Designing a nanobody against vacuolar protein sorting-associated protein 35

Target sequence: MYLFFRSQWHLNEASRALDCLKKAGRVAQQCMDGGVQAQLLAELLGRYALLRERGNEALTTNLIDAVIQKIREELANLDQSEEVEQITKHFHNTLQHLKNRMECPDPEGLGYEGLNLA

Starting nanobody, numbered sequentially along its chain: DVQLVESGGGLVQAGGSLGLSCAASGTTFLNLKSGWYRQAPGKQREMVATSFEGGVTEYADSAKGRFTISRDNAKNTVYLQMNSLKPEDTAVYYCNYLLLGSDFLVEDYWGQGTQVTVSS

The predicted pose of the binder on its target:
């Protein structure tokens, strides 16, 4: 519920950036500013978490782990700024949600066992 | 059309070594995470080693100190060097790639598997 609501608020920014990537192809992904890439991946992480919690087993913890690690790497390479601080806060809020789900699992939902959420 | 081609499997005596490779073709997508998994008869598939795009690696406890994962991004290839092999390492070994697609979605791809058999 909470994550679904947050994901709806961010979809327009992620959709616009995804349209740009599709038009430019793979090369644009590699030329992309690290801050923009981190923001898009953080939005994707939220969407993956929502779908998994709704029972989509294709959104495996292996996929989620890969996205989390990429966000960590992009954020570690960026100079501090207000935009980076906002992206970092969003990312850590998402990680805290995943931690809460691990500690208080929904008995009917898929969990996040095995993820490194530090 | 992404294809993963595994090679290097076979029969080896306990204490021996074997090198596996997994080459991806048909893609220029970013390889966020790749790894080697294995499945022994009657068991579930388990992680052996993984490598992230940024160079971080992870190993199962059973593989630490004996196995080394590496990657060659120019060849789009992932390797697993297996030393000090034990009969318990006998399994089908699968490579896995997690690729960031052009639609900015992460897609996973699996090889067909290569048999590793360790005789005592």
């Amino acid at each position: 519920m909470y994550l679904f609501f947050r994901s709806q608020w961010h979809l327009n920014e992620a959709s616009r950036a995804l349209d740009c990537l599709k038009k430019a192809g793979r090369v644009a992904q590699q030329c992309m500013d690290g801050g923009v890439q981190a923001q898009l991946l953080a939005e994707l992480l939220g969407r993956y978490a929502l779908l998994r919690e709704r029972g989509n087993e294709a959104l495996t913890t292996n996929l989620i782990d890969a996205v989390i690690q990429k966000i960590r790497e992009e954020l570690a390479n960026l100079d501090q700024s207000e935009e980076v601080e906002q992206i970092t806060k969003h990312f850590h809020n998402t990680l805290q949600h995943l931690k809460n789900r691990m500690e208080c699992p929904d008995p009917e939902g898929l969990g996040y066992e095995g993820l490194n959420l530090a | 059309d992404v294809q993963l081609v595994e090679s290097g499997g076979g029969l080896v005596q306990a204490g021996g070594s074997l090198g596996l490779s997994c080459a991806a073709s048909g893609t220029t997508f970013l390889n966020l995470k790749s790894g080697w998994y294995r499945q022994a008869p009657g068991k579930q598939r388990e992680m052996v080693a993984t490598s992230f795009e940024g160079g971080v690696t992870e190993y199962a406890d059973s593989a630490k100190g004996r196995f080394t994962i590496s990657r060659d991004n120019a060849k789009n290839t992932v390797y697993l060097q297996m030393n000090s092999l034990k009969p318990e390492d006998t399994a089908v070994y699968y490579c896995n790639y997690l690729l960031l697609g052009s639609d900015f979605l992460v897609e996973d791809y699996w090889g067909q598997g290569t048999q590793v058999t360790v005789s005592s």

All structures and binding outcomes here are computed rather than measured.

Problem: What do Ser102→Pro + Asp108→Glu do in the binder's CDR3 loop?

Solution: Predicted binding is greatly improved. Ser102 grazed the target's Gln29, and proline lightly touches Leu21 and Gly25 too. Asp108 only brushed the target's Leu63, whereas the longer glutamate hydrogen-bonds to Thr60 and Asn62. Extra reach and a stiffer loop may both contribute, but neither is tested alone. Both mutations are kept.

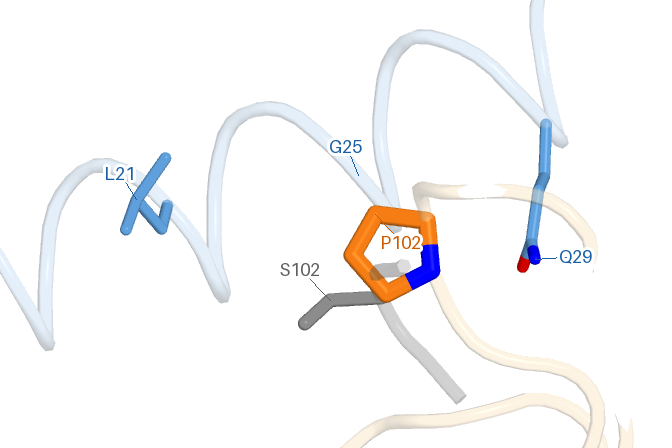
Ser102→Pro near target Leu21, Gly25 and Gln29, with the old side chain gray, the new one orange and target residues blue. Dashes in these pictures mark polar contacts in a single prediction; the text goes by what most predictions agree on, which may be fewer bonds.

Problem: How does Thr28→Trp in CDR1 compare with the best design so far?

Solution: The calculation strongly disfavors it. Threonine just skimmed the target's Arg26, and with tryptophan no reliable binding pose emerges. The large ring may be hard to accommodate here, so Thr28 stays.

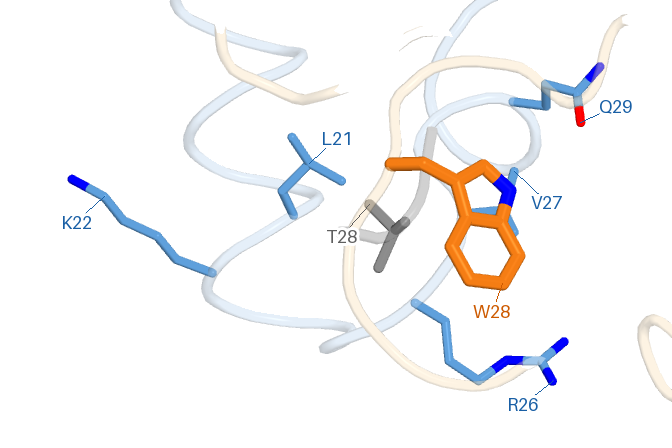
Thr28→Trp with target Lys22, Arg26 and Gln29.

Problem: What follows from Leu100→Tyr in CDR3?

Solution: It is expected to hurt considerably. Leucine hardly met the target's Gln29, while tyrosine rests against Gln29 and Lys70. Elsewhere, the binder's Leu98 trades target Leu63 for Asn62, and its Phe52 trades Asp65 for Glu73. The ring seems to gain contact by unsettling other parts of the interface, and Leu100 remains.

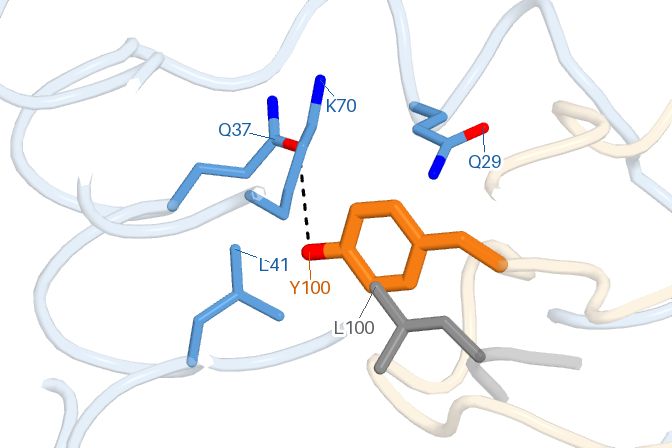
Leu100→Tyr with target Gln29, Gln37, Leu41 and Lys70.

Problem: How does the binder fare with Leu32→Tyr + Leu105→Glu?

Solution: Predicted binding is sharply reduced. In CDR1, Leu32 lay against the target's Ala66 and Lys70, and in CDR3, Leu105 brushed Leu44 and Tyr48. The variant has no dependable pose. Crowding at 32 or a charge beside nonpolar surface at 105 could be responsible, and both mutations are dropped.

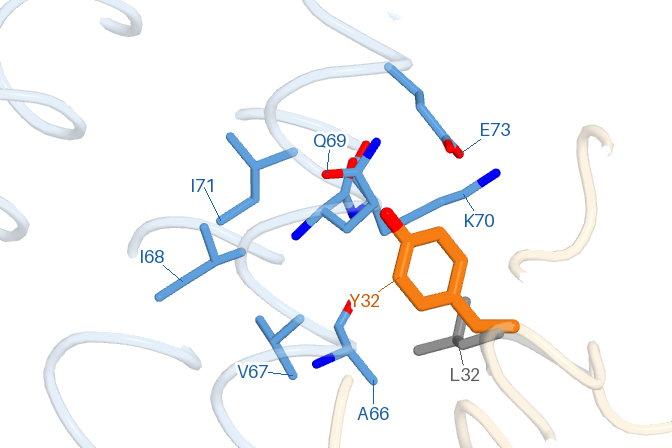
Leu32→Tyr near target Ala66 and Lys70, with the variant laid onto the earlier pose.

Problem: What is the effect of Phe52→Tyr in CDR2?

Solution: Predicted binding is improved. Tyrosine preserves the ring's contact with the target's Asp65 and Gln69, and its hydroxyl adds a hydrogen bond to Asp65. The pose also shifts, so the binder's Glu58 no longer sits near the like charge of Asp65. Both effects plausibly help, and Tyr52 joins the best design so far.

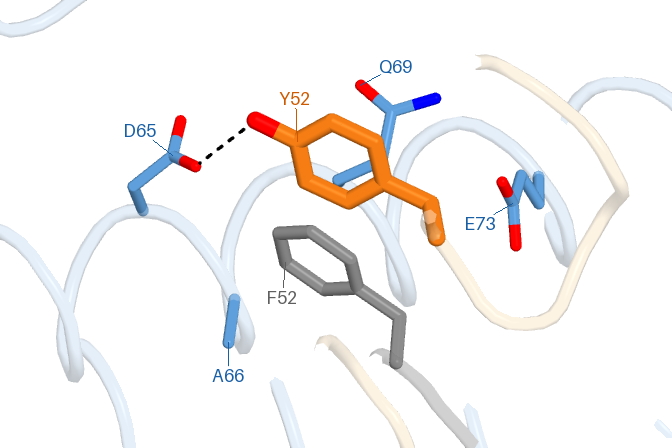
Phe52→Tyr with target Asp65, Gln69 and Glu73.

Problem: What happens with Leu98→Asn in CDR3?

Solution: This is expected to hurt badly. Leucine nestled against the target's Leu63 and Ala66, and the asparagine variant cannot be placed with confidence. A polar amide is probably a poor partner for that hydrophobic patch. Leu98 is retained.

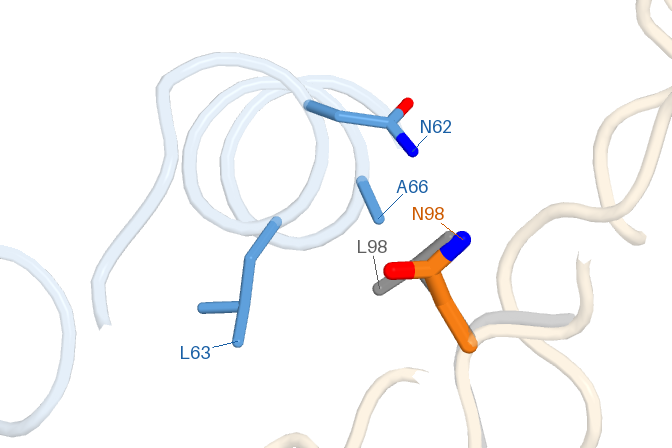
Leu98→Asn near target Asn62, Leu63 and Ala66, with the variant laid onto the earlier pose.

Problem: What does the calculation make of Thr28→Ser?

Solution: Predicted binding is essentially unchanged. Threonine by now has no consistent target contact. In a shifted pose, serine hydrogen-bonds to the backbone of the target's Lys22, while the binder's Asp103 loses touch with that lysine. The gain and loss may cancel, and serine is not adopted.

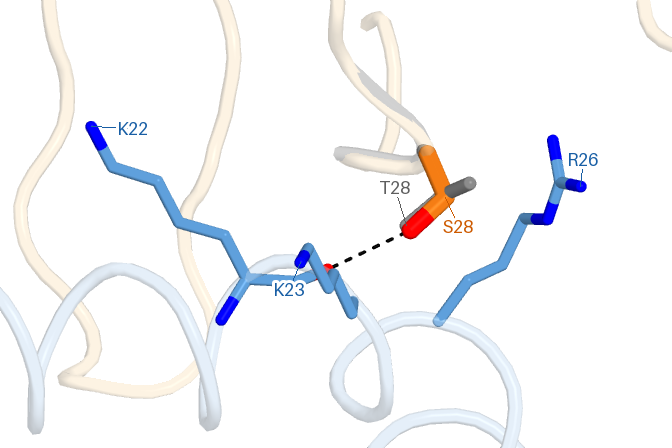
Thr28→Ser near target Lys22, Lys23 and Arg26, with the old binder laid onto the new pose.

Problem: Where does Tyr52→Ile lead?

Solution: It is heavily disfavored by the calculation. Tyrosine supplied a ring against the target's Asp65 and Gln69 and a hydrogen bond to Asp65. Branched isoleucine offers neither, and no convincing pose is found. Since phenylalanine also made contact here, a flat aromatic face seems important. Tyr52 stays.

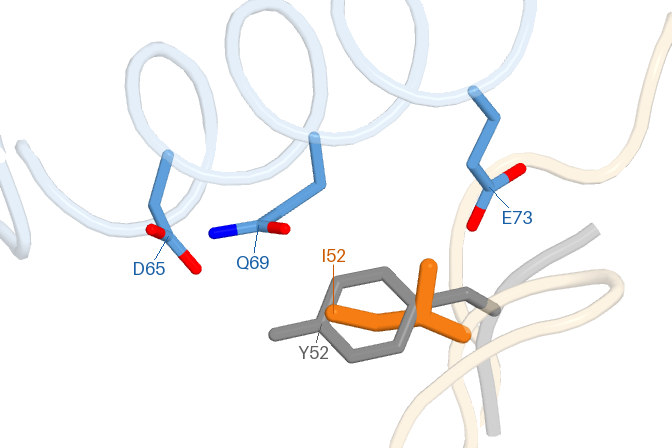
Tyr52→Ile with target Asp65, Gln69 and Glu73.

Problem: What comes of Leu105→Ile + Val106→Phe in CDR3?

Solution: Predicted binding is much reduced. Leu105 now leans on the target's Leu18, but isoleucine finds no lasting partner. Val106 touched the target's Leu63 and Val67, and phenylalanine adds Leu41, Leu44 and Tyr48 but loses the backbone hydrogen bond to Tyr48. The binder's Asp103 also leaves target Lys22. Wider contact may not repay these losses, though neither mutation can be singled out. The pair is discarded.

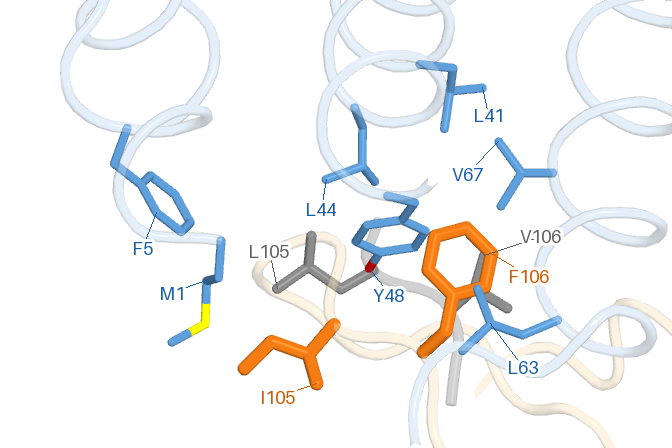
Leu105→Ile + Val106→Phe with target Leu41, Leu44, Tyr48, Leu63 and Val67.

Problem: What does Leu105→Phe do on its own?

Solution: It is expected to make little difference. The side chain exchanges the target's Leu18 for Leu44, and one hydrophobic contact is apparently worth about as much as the other. The best design so far keeps leucine.

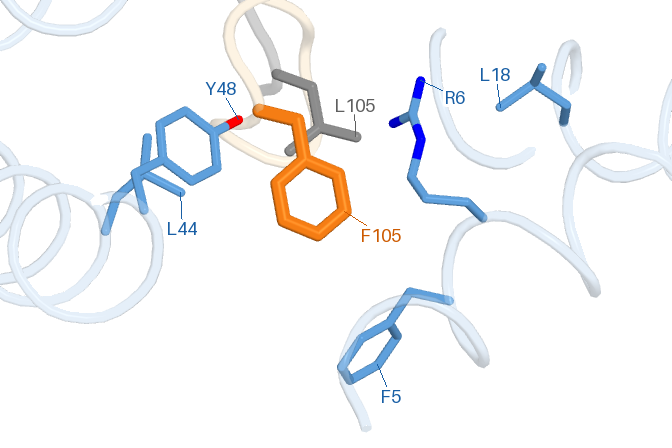
Leu105→Phe with target Leu18, Leu44 and Tyr48.

Problem: And what about Asp103→Asn + Leu105→Phe?

Solution: Again, predicted binding is about unchanged. Phe105 meets the target's Leu44 in place of Leu18, and neutral Asn103 gives up the contact that aspartate made with Lys22. Given the previous round, the charge at 103 appears to matter little. Neither mutation is carried forward.

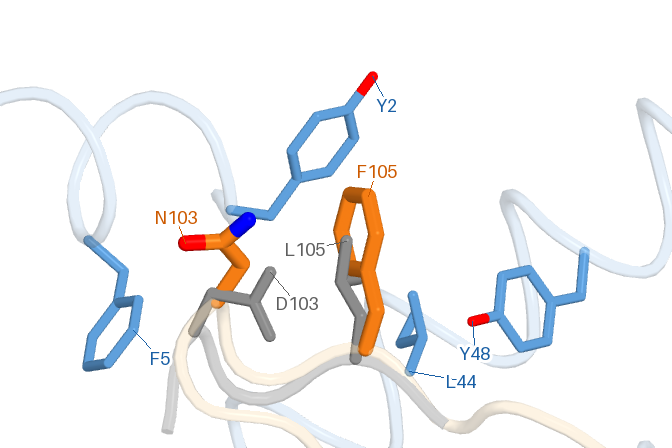
Asp103→Asn + Leu105→Phe with target Leu44 and Tyr48, the old binder laid onto the new pose.

Problem: How does Phe104→Ile in CDR3 turn out?

Solution: The calculation shows no clear preference. Phenylalanine spanned the target's Gln29, Met32, Gln37, Leu40 and Leu41. Isoleucine lets go of the glutamines but holds the methionine and leucines, which suggests that the nonpolar contacts matter most. The binder's Asp103 again parts from target Lys22. Phe104 remains.

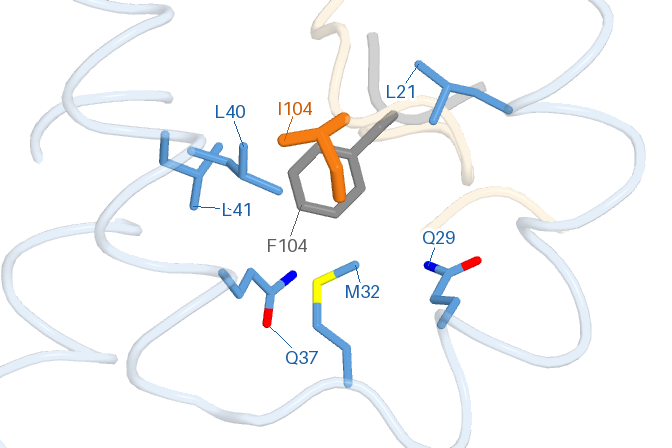
Phe104→Ile with target Gln29, Met32, Gln37, Leu40 and Leu41.

Problem: What results from Thr28→Asn?

Solution: It is expected to help. Neither threonine nor asparagine touches the target consistently, so the contacts do not explain the gain. Asn28 becomes part of the best design so far.

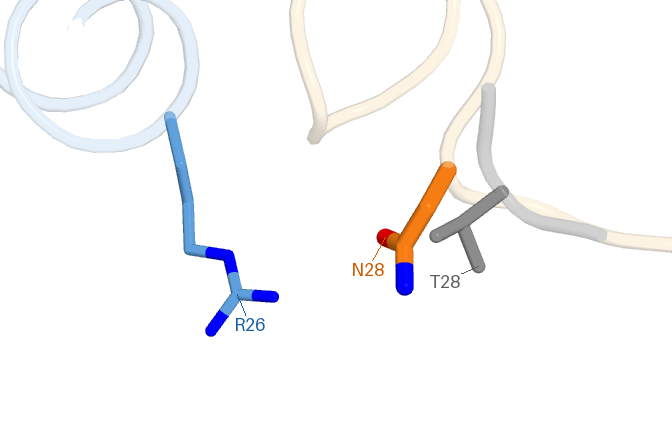
Thr28→Asn with target Arg26.

Problem: How is Asp103→Gln judged?

Solution: Predicted binding stays roughly level. Aspartate sat against the target's Lys22, while the longer, uncharged glutamine only skims Leu18, Leu21 and Lys22. This is further evidence that the charge is dispensable, but with nothing gained, Asp103 stays.

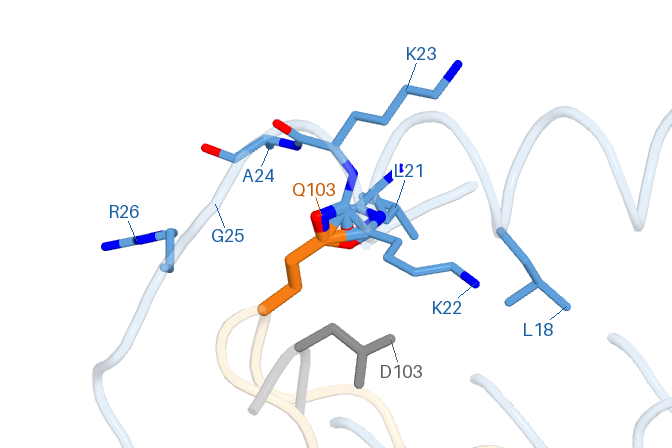
Asp103→Gln with target Leu18, Leu21 and Lys22.

Problem: What does Leu98→Glu bring?

Solution: The calculation strongly disfavors it. In place of leucine's contact with the target's Leu63 and Ala66, glutamate forms a salt bridge with Lys22 in a different pose. As with asparagine, the likely cost is losing a nonpolar side chain on a nonpolar patch. Leu98 is kept.

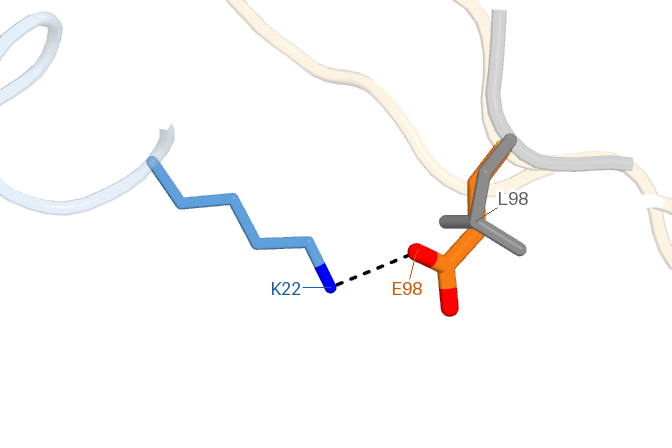
Leu98→Glu with target Lys22, the old binder laid onto the new pose.

Problem: What is the outcome of Val56→Leu in CDR2?

Solution: Predicted binding is practically unchanged. Both side chains merely graze the target's Gln69, so the extra carbon seems to add little. Val56 remains.

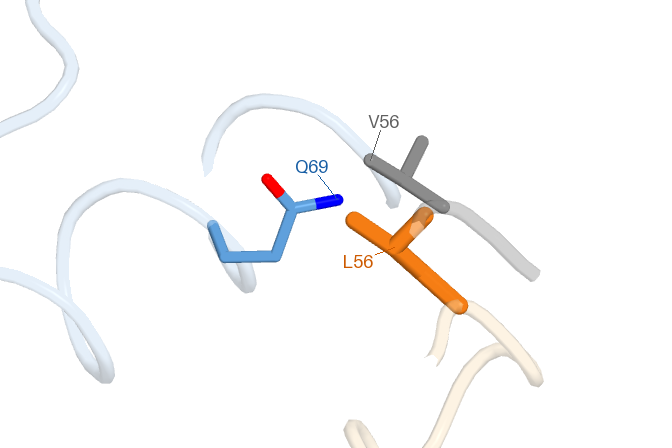
Val56→Leu with target Gln69.

The best design overall carries Thr28→Asn + Phe52→Tyr + Ser102→Pro + Asp108→Glu. Its predicted binding is greatly improved over the start, and its interface is modelled with confidence.

Final sequence: DVQLVESGGGLVQAGGSLGLSCAASGTNFLNLKSGWYRQAPGKQREMVATSYEGGVTEYADSAKGRFTISRDNAKNTVYLQMNSLKPEDTAVYYCNYLLLGPDFLVEEYWGQGTQVTVSS

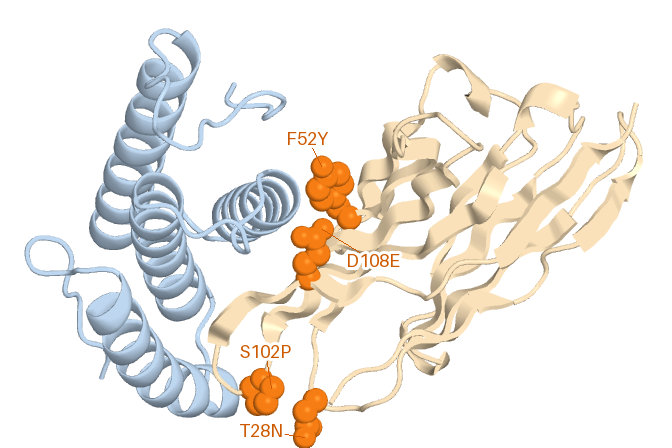
The final complex, with the target pale blue, the binder pale orange and side chains that differ from the start as orange spheres.

Against this target, the predictions favor hydrophobic CDR3 side chains: leucine at 98 on the target's Leu63 and Ala66, and phenylalanine or isoleucine at 104 on Met32, Leu40 and Leu41. The binder's Val106 adds contact with Leu63 and Val67 and a backbone hydrogen bond to Tyr48, while Leu32 in CDR1 rests on Ala66 and Lys70.

For the target's polar residues, the predictions favor tyrosine at binder position 52, bonded to Asp65, and glutamate at 108, bonded to Thr60 and Asn62 and tested only together with Pro102. The modelled interface also keeps the binder's Lys33 paired with Asp65, Glu53 with Lys70 and Asn96 with Asn62, although these were never varied. Asparagine is preferred at 28 for reasons that remain unclear, and positions 56, 103 and 105 allow some latitude.

The calculation disfavors polar or charged residues at 98, isoleucine at 52, tryptophan at 28 and tyrosine at 100, as well as the pairs Leu32→Tyr + Leu105→Glu and Leu105→Ile + Val106→Phe. A larger side chain that touches more of the target is not expected to help if existing contacts are lost along the way.